Target, the Listeria protein Lmo0474: MQNDMYNNIRLSVIQLIDSKKENLKENNIKLTIIKNEKDGYVVELDNDKCMAEIVVEEPTYTPYRYISFEVVSLMDGKVKIIYSWYDDETSQWSDIEKELNKGIQFLNNFKTMEQ

Starting binder, a nanobody (VHH): QVQLVETGGGLVQPGGSLRLSCTASGLLGGFNFMNWVRQAPGKGLEWLSGITKYGGKTYYADSVKGRFTISRDNAKNTLYLQMNSLQPDDTAVYFCAKLKPDDGDYDDYDIAFLYWGQGTQVTVSS

In silico complex, binder last:
């Protein structure tokens, strides 16, 4: 049967990412929508130094409830996860919105932290 | 429990090719970014390649760019590394790996893994 909480969260994440499209473009972050279906929403964010993937799905066997978000640095031929977040049963929308914004900020600011 | 098993290693001549496979029990589809790394005799770990969960983006170390190709099949929980134009310097144990989650230290350039397999030996001998 349908999962109303999952569907509401997926749609809310879609709306949040849509609201950020112009800001991401202004910060030279390429947004690619990999999947936008009822069973999953997957976007990848990329700039010269970092990449990120946001996955919203109903997984059958994972360490997260619906959302995984990882930001990876690709600087100097070295790979490092610089931010990661996974929701769980205690995550409210306010927590999800906060962590999605935080991870995107890591992507925006990574070059600044090197200076 | 997560288990990663690498296969496909072996002995090849310089210029040869090998295809490595990494099969995961359960969790490969639950992790976004997956990686191949190697460890040459007496050396530290070297990151080689990474791929996003759904394969929209792939990344390569300069030492292997153009020669190696990463891919994945999430339905089979399998990660692949196609290695062409192998050279003696490519001799190493090769691992598929999930990088350790964020610890907040941007100055730490050492590779740290949350999950990895036993590795598969690749030997390139002239």
């Amino acid at each position: 049967m349908q999962n109303d909480m999952y569907n509401n969260i997926r749609l809310s994440v879609i709306q949040l990412i849509d609201s950020k499209k112009e800001n991401l473009k202004e910060n030279n972050i390429k947004l690619t929508i990999i999947k936008n279906e009822k069973d999953g929403y997957v976007v990848e964010l990329d700039n010269d130094k970092c990449m990120a993937e946001i996955v919203v799905e109903e997984p059958t066997y994972t360490p997260y409830r619906y959302i995984s978000f990882e930001v990876v640095s690709l600087m100097d031929g070295k790979v490092k996860i610089i931010y990661s977040w996974y929701d769980d049963e205690t995550s409210q929308w306010s927590d999800i919105e906060k962590e999605l914004n935080k991870g995107i900020q890591f992507l925006n600011n990574f070059k600044t932290m090197e200076q | 429990q997560v288990q990663l098993v690498e296969t496909g290693g072996g002995l090849v001549q310089p210029g040869g090719s090998l295809r490595l496979s990494c099969t995961a029990s359960g969790l490969l589809g639950g992790f976004n970014f997956m990686n191949w790394v190697r460890q040459a005799p007496g050396k530290g770990l070297e990151w080689l390649s990474g791929i996003t969960k759904y394969g929209g983006k792939t990344y390569y170390a300069d030492s292997v760019k153009g020669r190696f190709t990463i891919s994945r099949d999430n339905a089979k929980n399998t990660l692949y590394l196609q290695m062409n134009s192998l050279q003696p310097d490519d001799t190493a144990v090769y691992f598929c790996a999930k990088l350790k989650p964020d610890d907040g230290d941007y100055d730490d350039y050492d590779i740290a893994f949350l999950y990895w397999g036993q590795g598969t030996q690749v030997t390139v001998s002239s």

The site consists mostly of strands. The binder's CDR1 and CDR2 cover a surface where the target's acidic E44, D46, E53, E57 and E70 lie among nonpolar residues such as M51, V72 and V79, while CDR3 reaches toward target K78 and K80. All structures and binding outcomes here are computer predictions, not measurements. Residues are numbered sequentially along each chain, not by an antibody scheme.

The first candidate, D105G/D107Q in CDR3, is predicted to be neutral. The backbone hydrogen bond from binder D105 to target K80 disappears, while position 107 only grazes that lysine before and after. This bond and the two negative charges appear dispensable here. The starting design remains the running best.

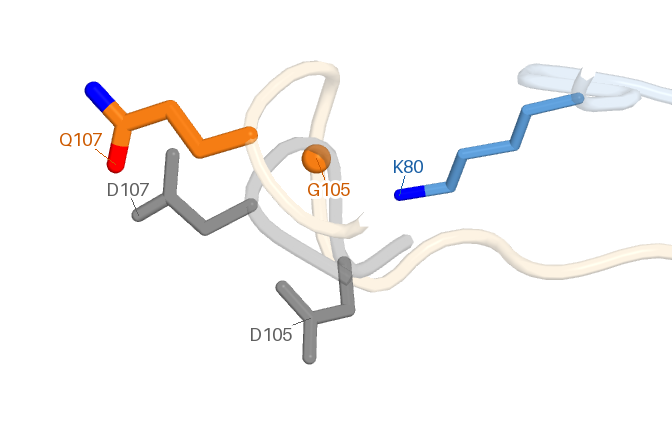
D105G/D107Q near target K80, with the old binder overlaid on the new pose, old side chains in gray, new ones in orange and target residues in blue. Throughout, dashed lines are the polar contacts of just the one model drawn; the description keeps to bonds found in a majority of the models.

G26V/N32Y, in CDR1, is predicted to weaken binding. Binder G26 hardly meets the target, but N32 hydrogen-bonds to target S68 and the backbone of E53, and rests against E70. The mutant cannot be placed reliably, so its contacts are unknown. A tyrosine may be too large for this polar niche, although the valine could also contribute.

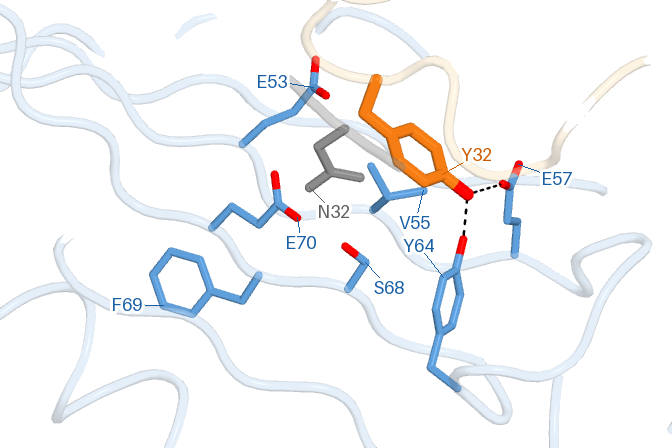
N32Y among target residues including E53, S68 and E70.

With Y109K, in CDR3, predicted affinity is essentially unchanged. The tyrosine lies against target K78, whereas the lysine finds no lasting partner. Binder D105 also loses its bond to target K80, and binder Y106 its contact with target F110. These contacts seem to contribute little in the starting design, which is retained.

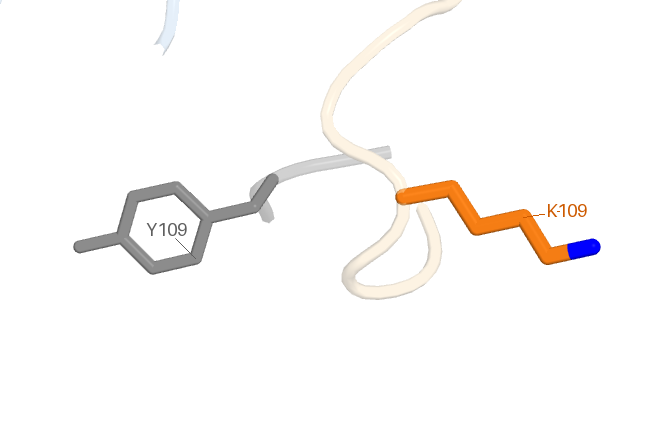
Y109K, with the old binder overlaid on the new pose and no target residue near enough to draw.

The CDR1 candidate G29H/F33K is predicted to be strongly deleterious. Binder G29 only brushes the target, whereas F33 sits against target V72 and V79 and bonds through its backbone to E70. No dependable structure emerges for the mutant. Placing a charge against two valines is a plausible cause, though the paired mutations leave it unproven.

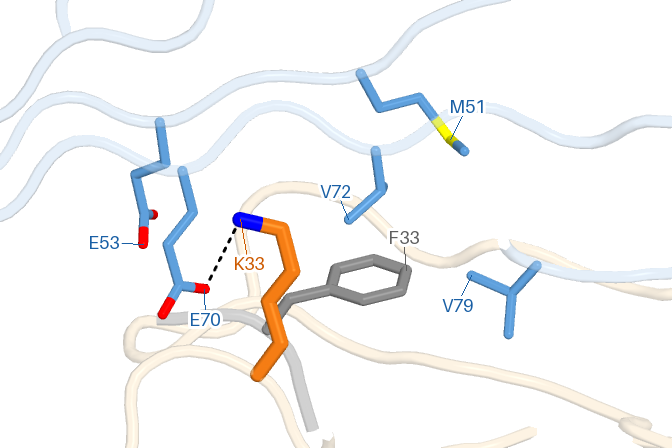
F33K beside target M51, E53, E70, V72 and V79.

K53H/L99W ranks lower than the running best, and its placement is also uncertain. Binder K53, in CDR2, forms a salt bridge with target E57 and hydrogen bonds with target Y64 and E53, the last through its own backbone. The shorter, mostly uncharged histidine would probably lose the salt bridge. In CDR3, tryptophan may also crowd the spot where L99 meets target V79.

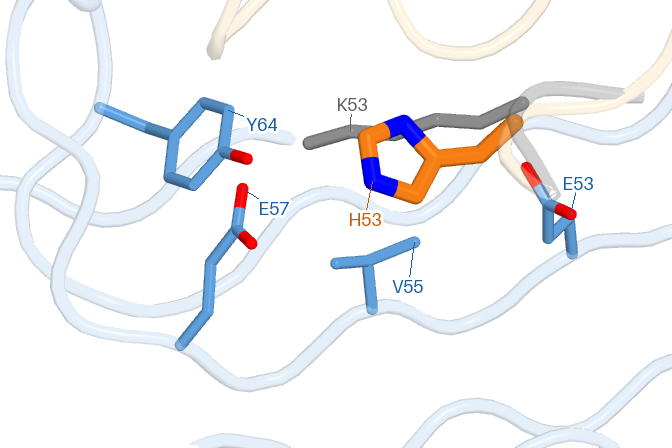
K53H with target E53, V55, E57 and Y64.

L99Q, on its own, is predicted to strengthen binding. Where leucine simply leans on target V79, glutamine hydrogen-bonds to the backbone of V79 and I81 and lies against K80 and I81. Its amide appears to satisfy backbone groups available along this target strand. Several packing contacts shift elsewhere, and the candidate becomes the running best.

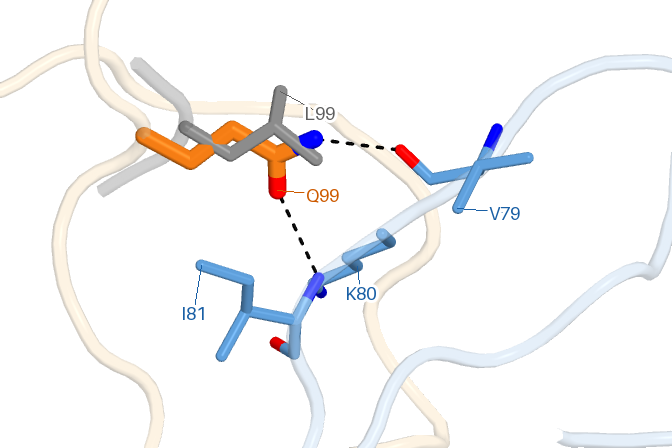
L99Q alongside target V79, K80 and I81.

With G56S/F113I, predicted affinity increases. In CDR2, G56 scarcely reaches target E44, but serine hydrogen-bonds to it, and binder K57 gains a salt bridge to the same carboxylate. Binder position 113, in CDR3, has no persistent target contact in either form. The serine offers the readier explanation, but neither mutation is tested alone. Both are carried forward.

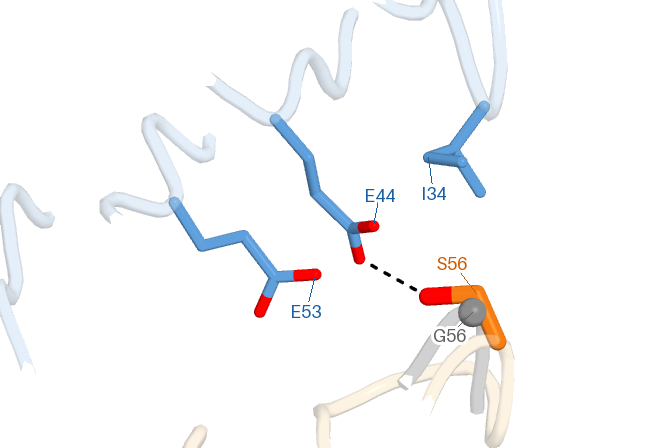
G56S near target I34, E44 and E53.

G29S/Y106F is predicted to be neutral. In CDR1, S29 adds a hydrogen bond to the backbone of target T60. In CDR3, the new phenylalanine stays against target F106 and F110 but leaves I82. Backbone bonds from binder F33 to target E70 and from binder D102 to target I81 are also lost. Gains and losses may cancel, and the pair is not kept.

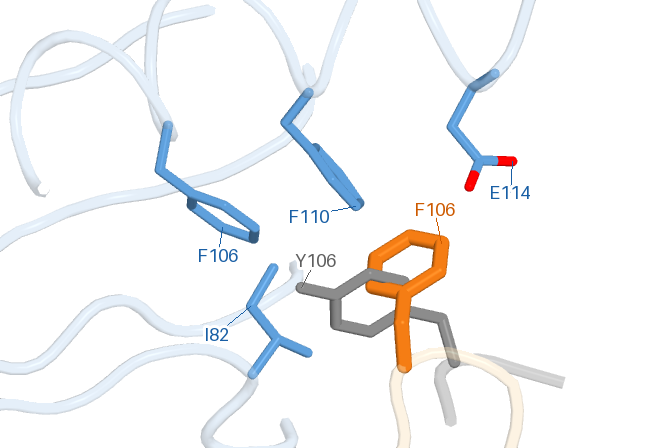
Y106F near target I82, F106 and F110, with the old binder overlaid on the new pose.

K57R, in CDR2, ranks level with the running best. Like lysine, arginine forms salt bridges with target E44 and D46 and touches M51. Either positive side chain seems to suit this acidic patch, and the lysine stays.

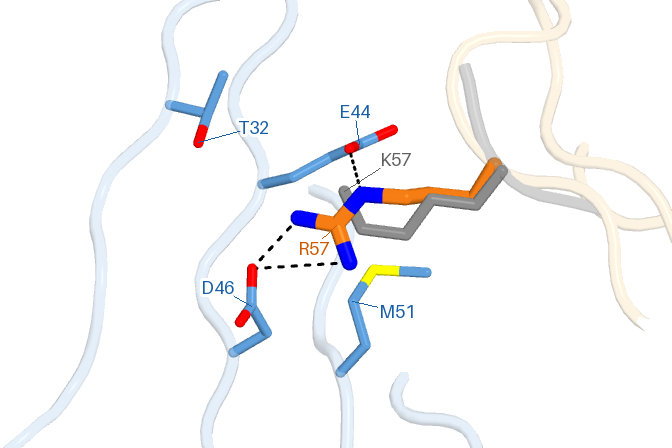
K57R facing target E44, D46 and M51.

The CDR3 candidate Q99L/D103Y is predicted to be beneficial. Restoring leucine gives up the glutamine's hydrogen bonds but provides nonpolar contact with target V79 and I81. Binder D103 has no stable partner, whereas tyrosine settles against target I82 and F106, and binder F33 and T52 both gain contact with target M51. Added hydrophobic burial may outweigh the lost bonds, but this does not show that leucine itself is preferable to glutamine. The running best now carries G56S/D103Y/F113I.

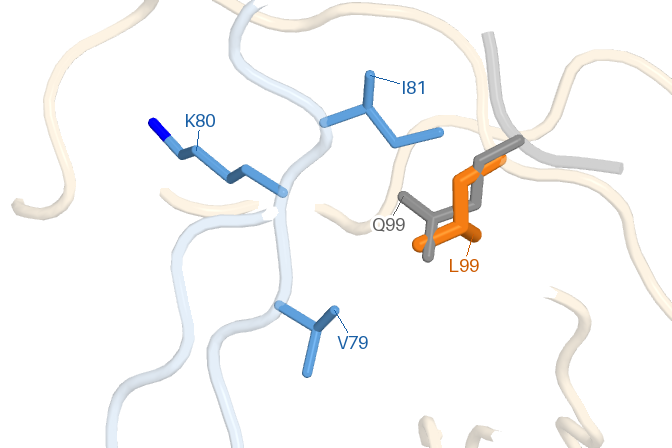
Q99L alongside target V79, K80 and I81.

Predicted affinity decreases with F33W/Y109H. Tryptophan preserves the phenylalanine's contacts with target M51, E70, V72 and V79. Histidine, however, loses the tyrosine's packing against target K78 and K80 and its hydrogen bond to the V79 backbone. Binder Y109 is more engaged now than when Y109K was tolerated, so its loss may matter more. Alternatively, the larger ring at 33 may fit less comfortably.

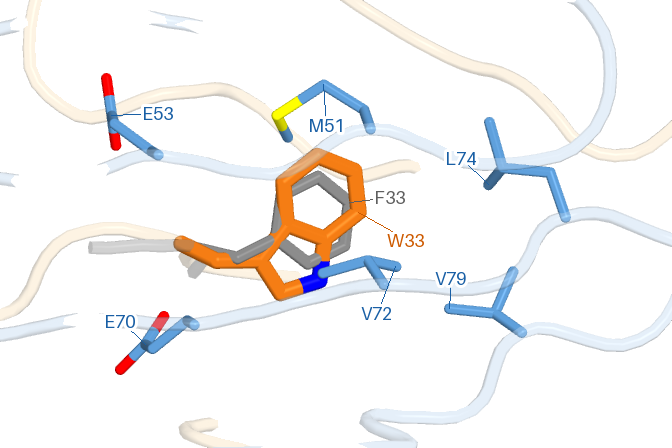
F33W among target M51, E70, V72, L74 and V79.

G26S/F33S is predicted to weaken binding greatly. Binder position 26 stays at the fringe, near target Y61. S33 keeps the backbone bond to target E70 and adds another hydrogen bond to it, but abandons M51, V72 and V79. Together with the candidate containing F33K, this suggests that a polar side chain cannot replace the ring that covers this hydrophobic patch.

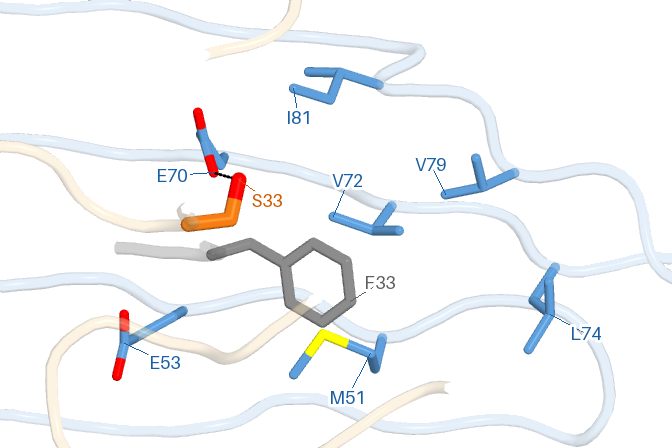
F33S among target M51, E70, V72, V79 and I81.

Y54R/K57R, in CDR2, ranks far lower than the running best. Binder Y54 rests on target V42 and hydrogen-bonds to target E57. R54 still touches V42 and adds target I34, but loses the bond and brings its positive charge near target K35. Binder R57 keeps a salt bridge only to target D46. Because K57R alone was neutral in an earlier background, repulsion and the lost bond at 54 are the likelier causes.

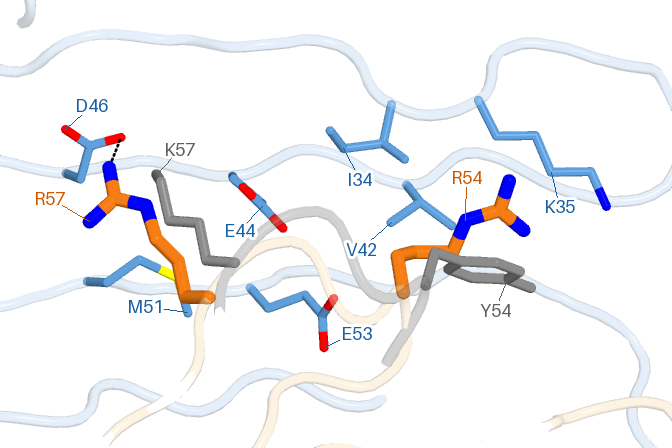
Y54R/K57R with target I34, K35, V42, E44 and D46.

Y103D/G104D, in CDR3, is predicted to be harmless. The tyrosine's packing against target I82 and F106 vanishes, as does the glycine's backbone bond to target K80, and neither aspartate finds a steady partner. The contacts do not explain this tolerance, which cautions against crediting Y103 alone for the earlier gain. The running best is unchanged.

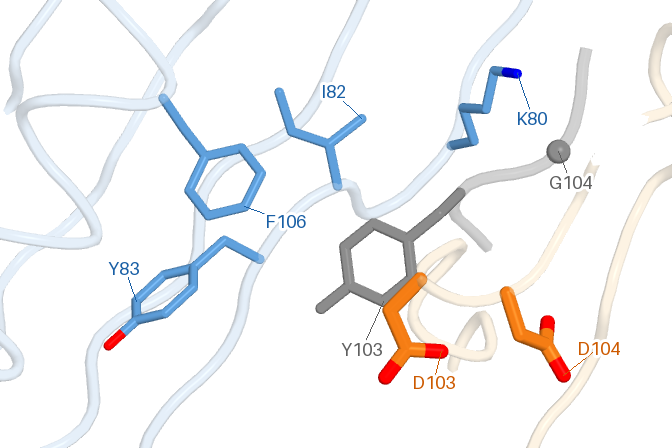
Y103D/G104D near target K80, I82, Y83 and F106.

L99I/D105Q, also in CDR3, is predicted to be very harmful. Isoleucine only skims target V79 and I81, where leucine fits closely, and Q105 lacks the aspartate's backbone bond to target K80. That bond was lost without penalty in earlier candidates, so suspicion falls on isoleucine, whose branch next to the backbone may hinder packing. Neither mutation is isolated, however.

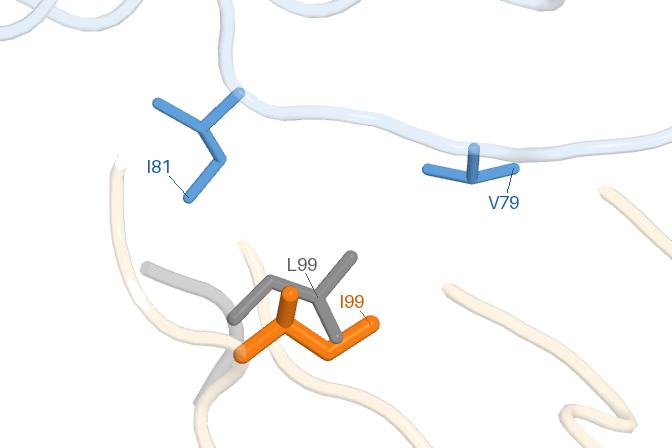
L99I beside target V79 and I81.

The best design overall carries G56S/D103Y/F113I: QVQLVETGGGLVQPGGSLRLSCTASGLLGGFNFMNWVRQAPGKGLEWLSGITKYGSKTYYADSVKGRFTISRDNAKNTLYLQMNSLQPDDTAVYFCAKLKPDYGDYDDYDIAILYWGQGTQVTVSS

It ranks far higher than the starting design, and its predicted interface is moderately confident.

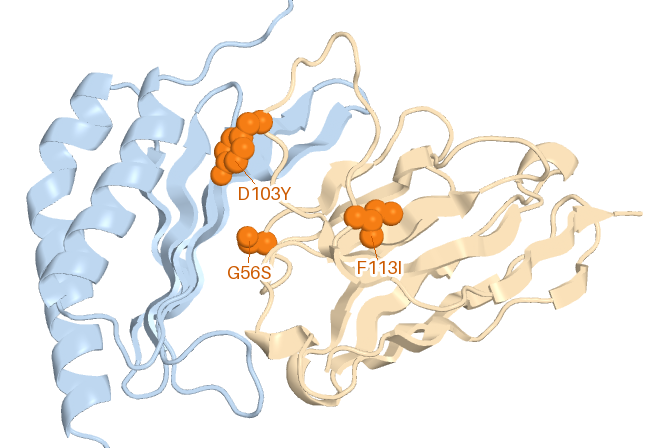
The whole final complex, with the target in pale blue, the binder in pale orange and side chains that differ from the start as orange spheres.

The predictions favor a binder that covers the target's nonpolar patches and pairs with the acidic residues around them. Phenylalanine is preferred at binder position 33, over target M51, V72 and V79. Binder position 99 can engage the target's V79 to I81 strand through leucine packing or glutamine hydrogen bonds. On the acidic surface, the favored binder has a compact polar N32, positive charges at 53 and 57, tyrosine at 54 and a small hydrogen-bond donor at 56. Binder positions 103 to 107 appear more forgiving, even where they touch the target, while Y109 may be worth keeping once it bonds to the strand.

The changes to avoid, all inferred from paired mutations, are charged or small polar residues at binder position 33, a positive charge at 54 near target K35, a bulky ring at 32 or 99, histidine at 53 and isoleucine at 99.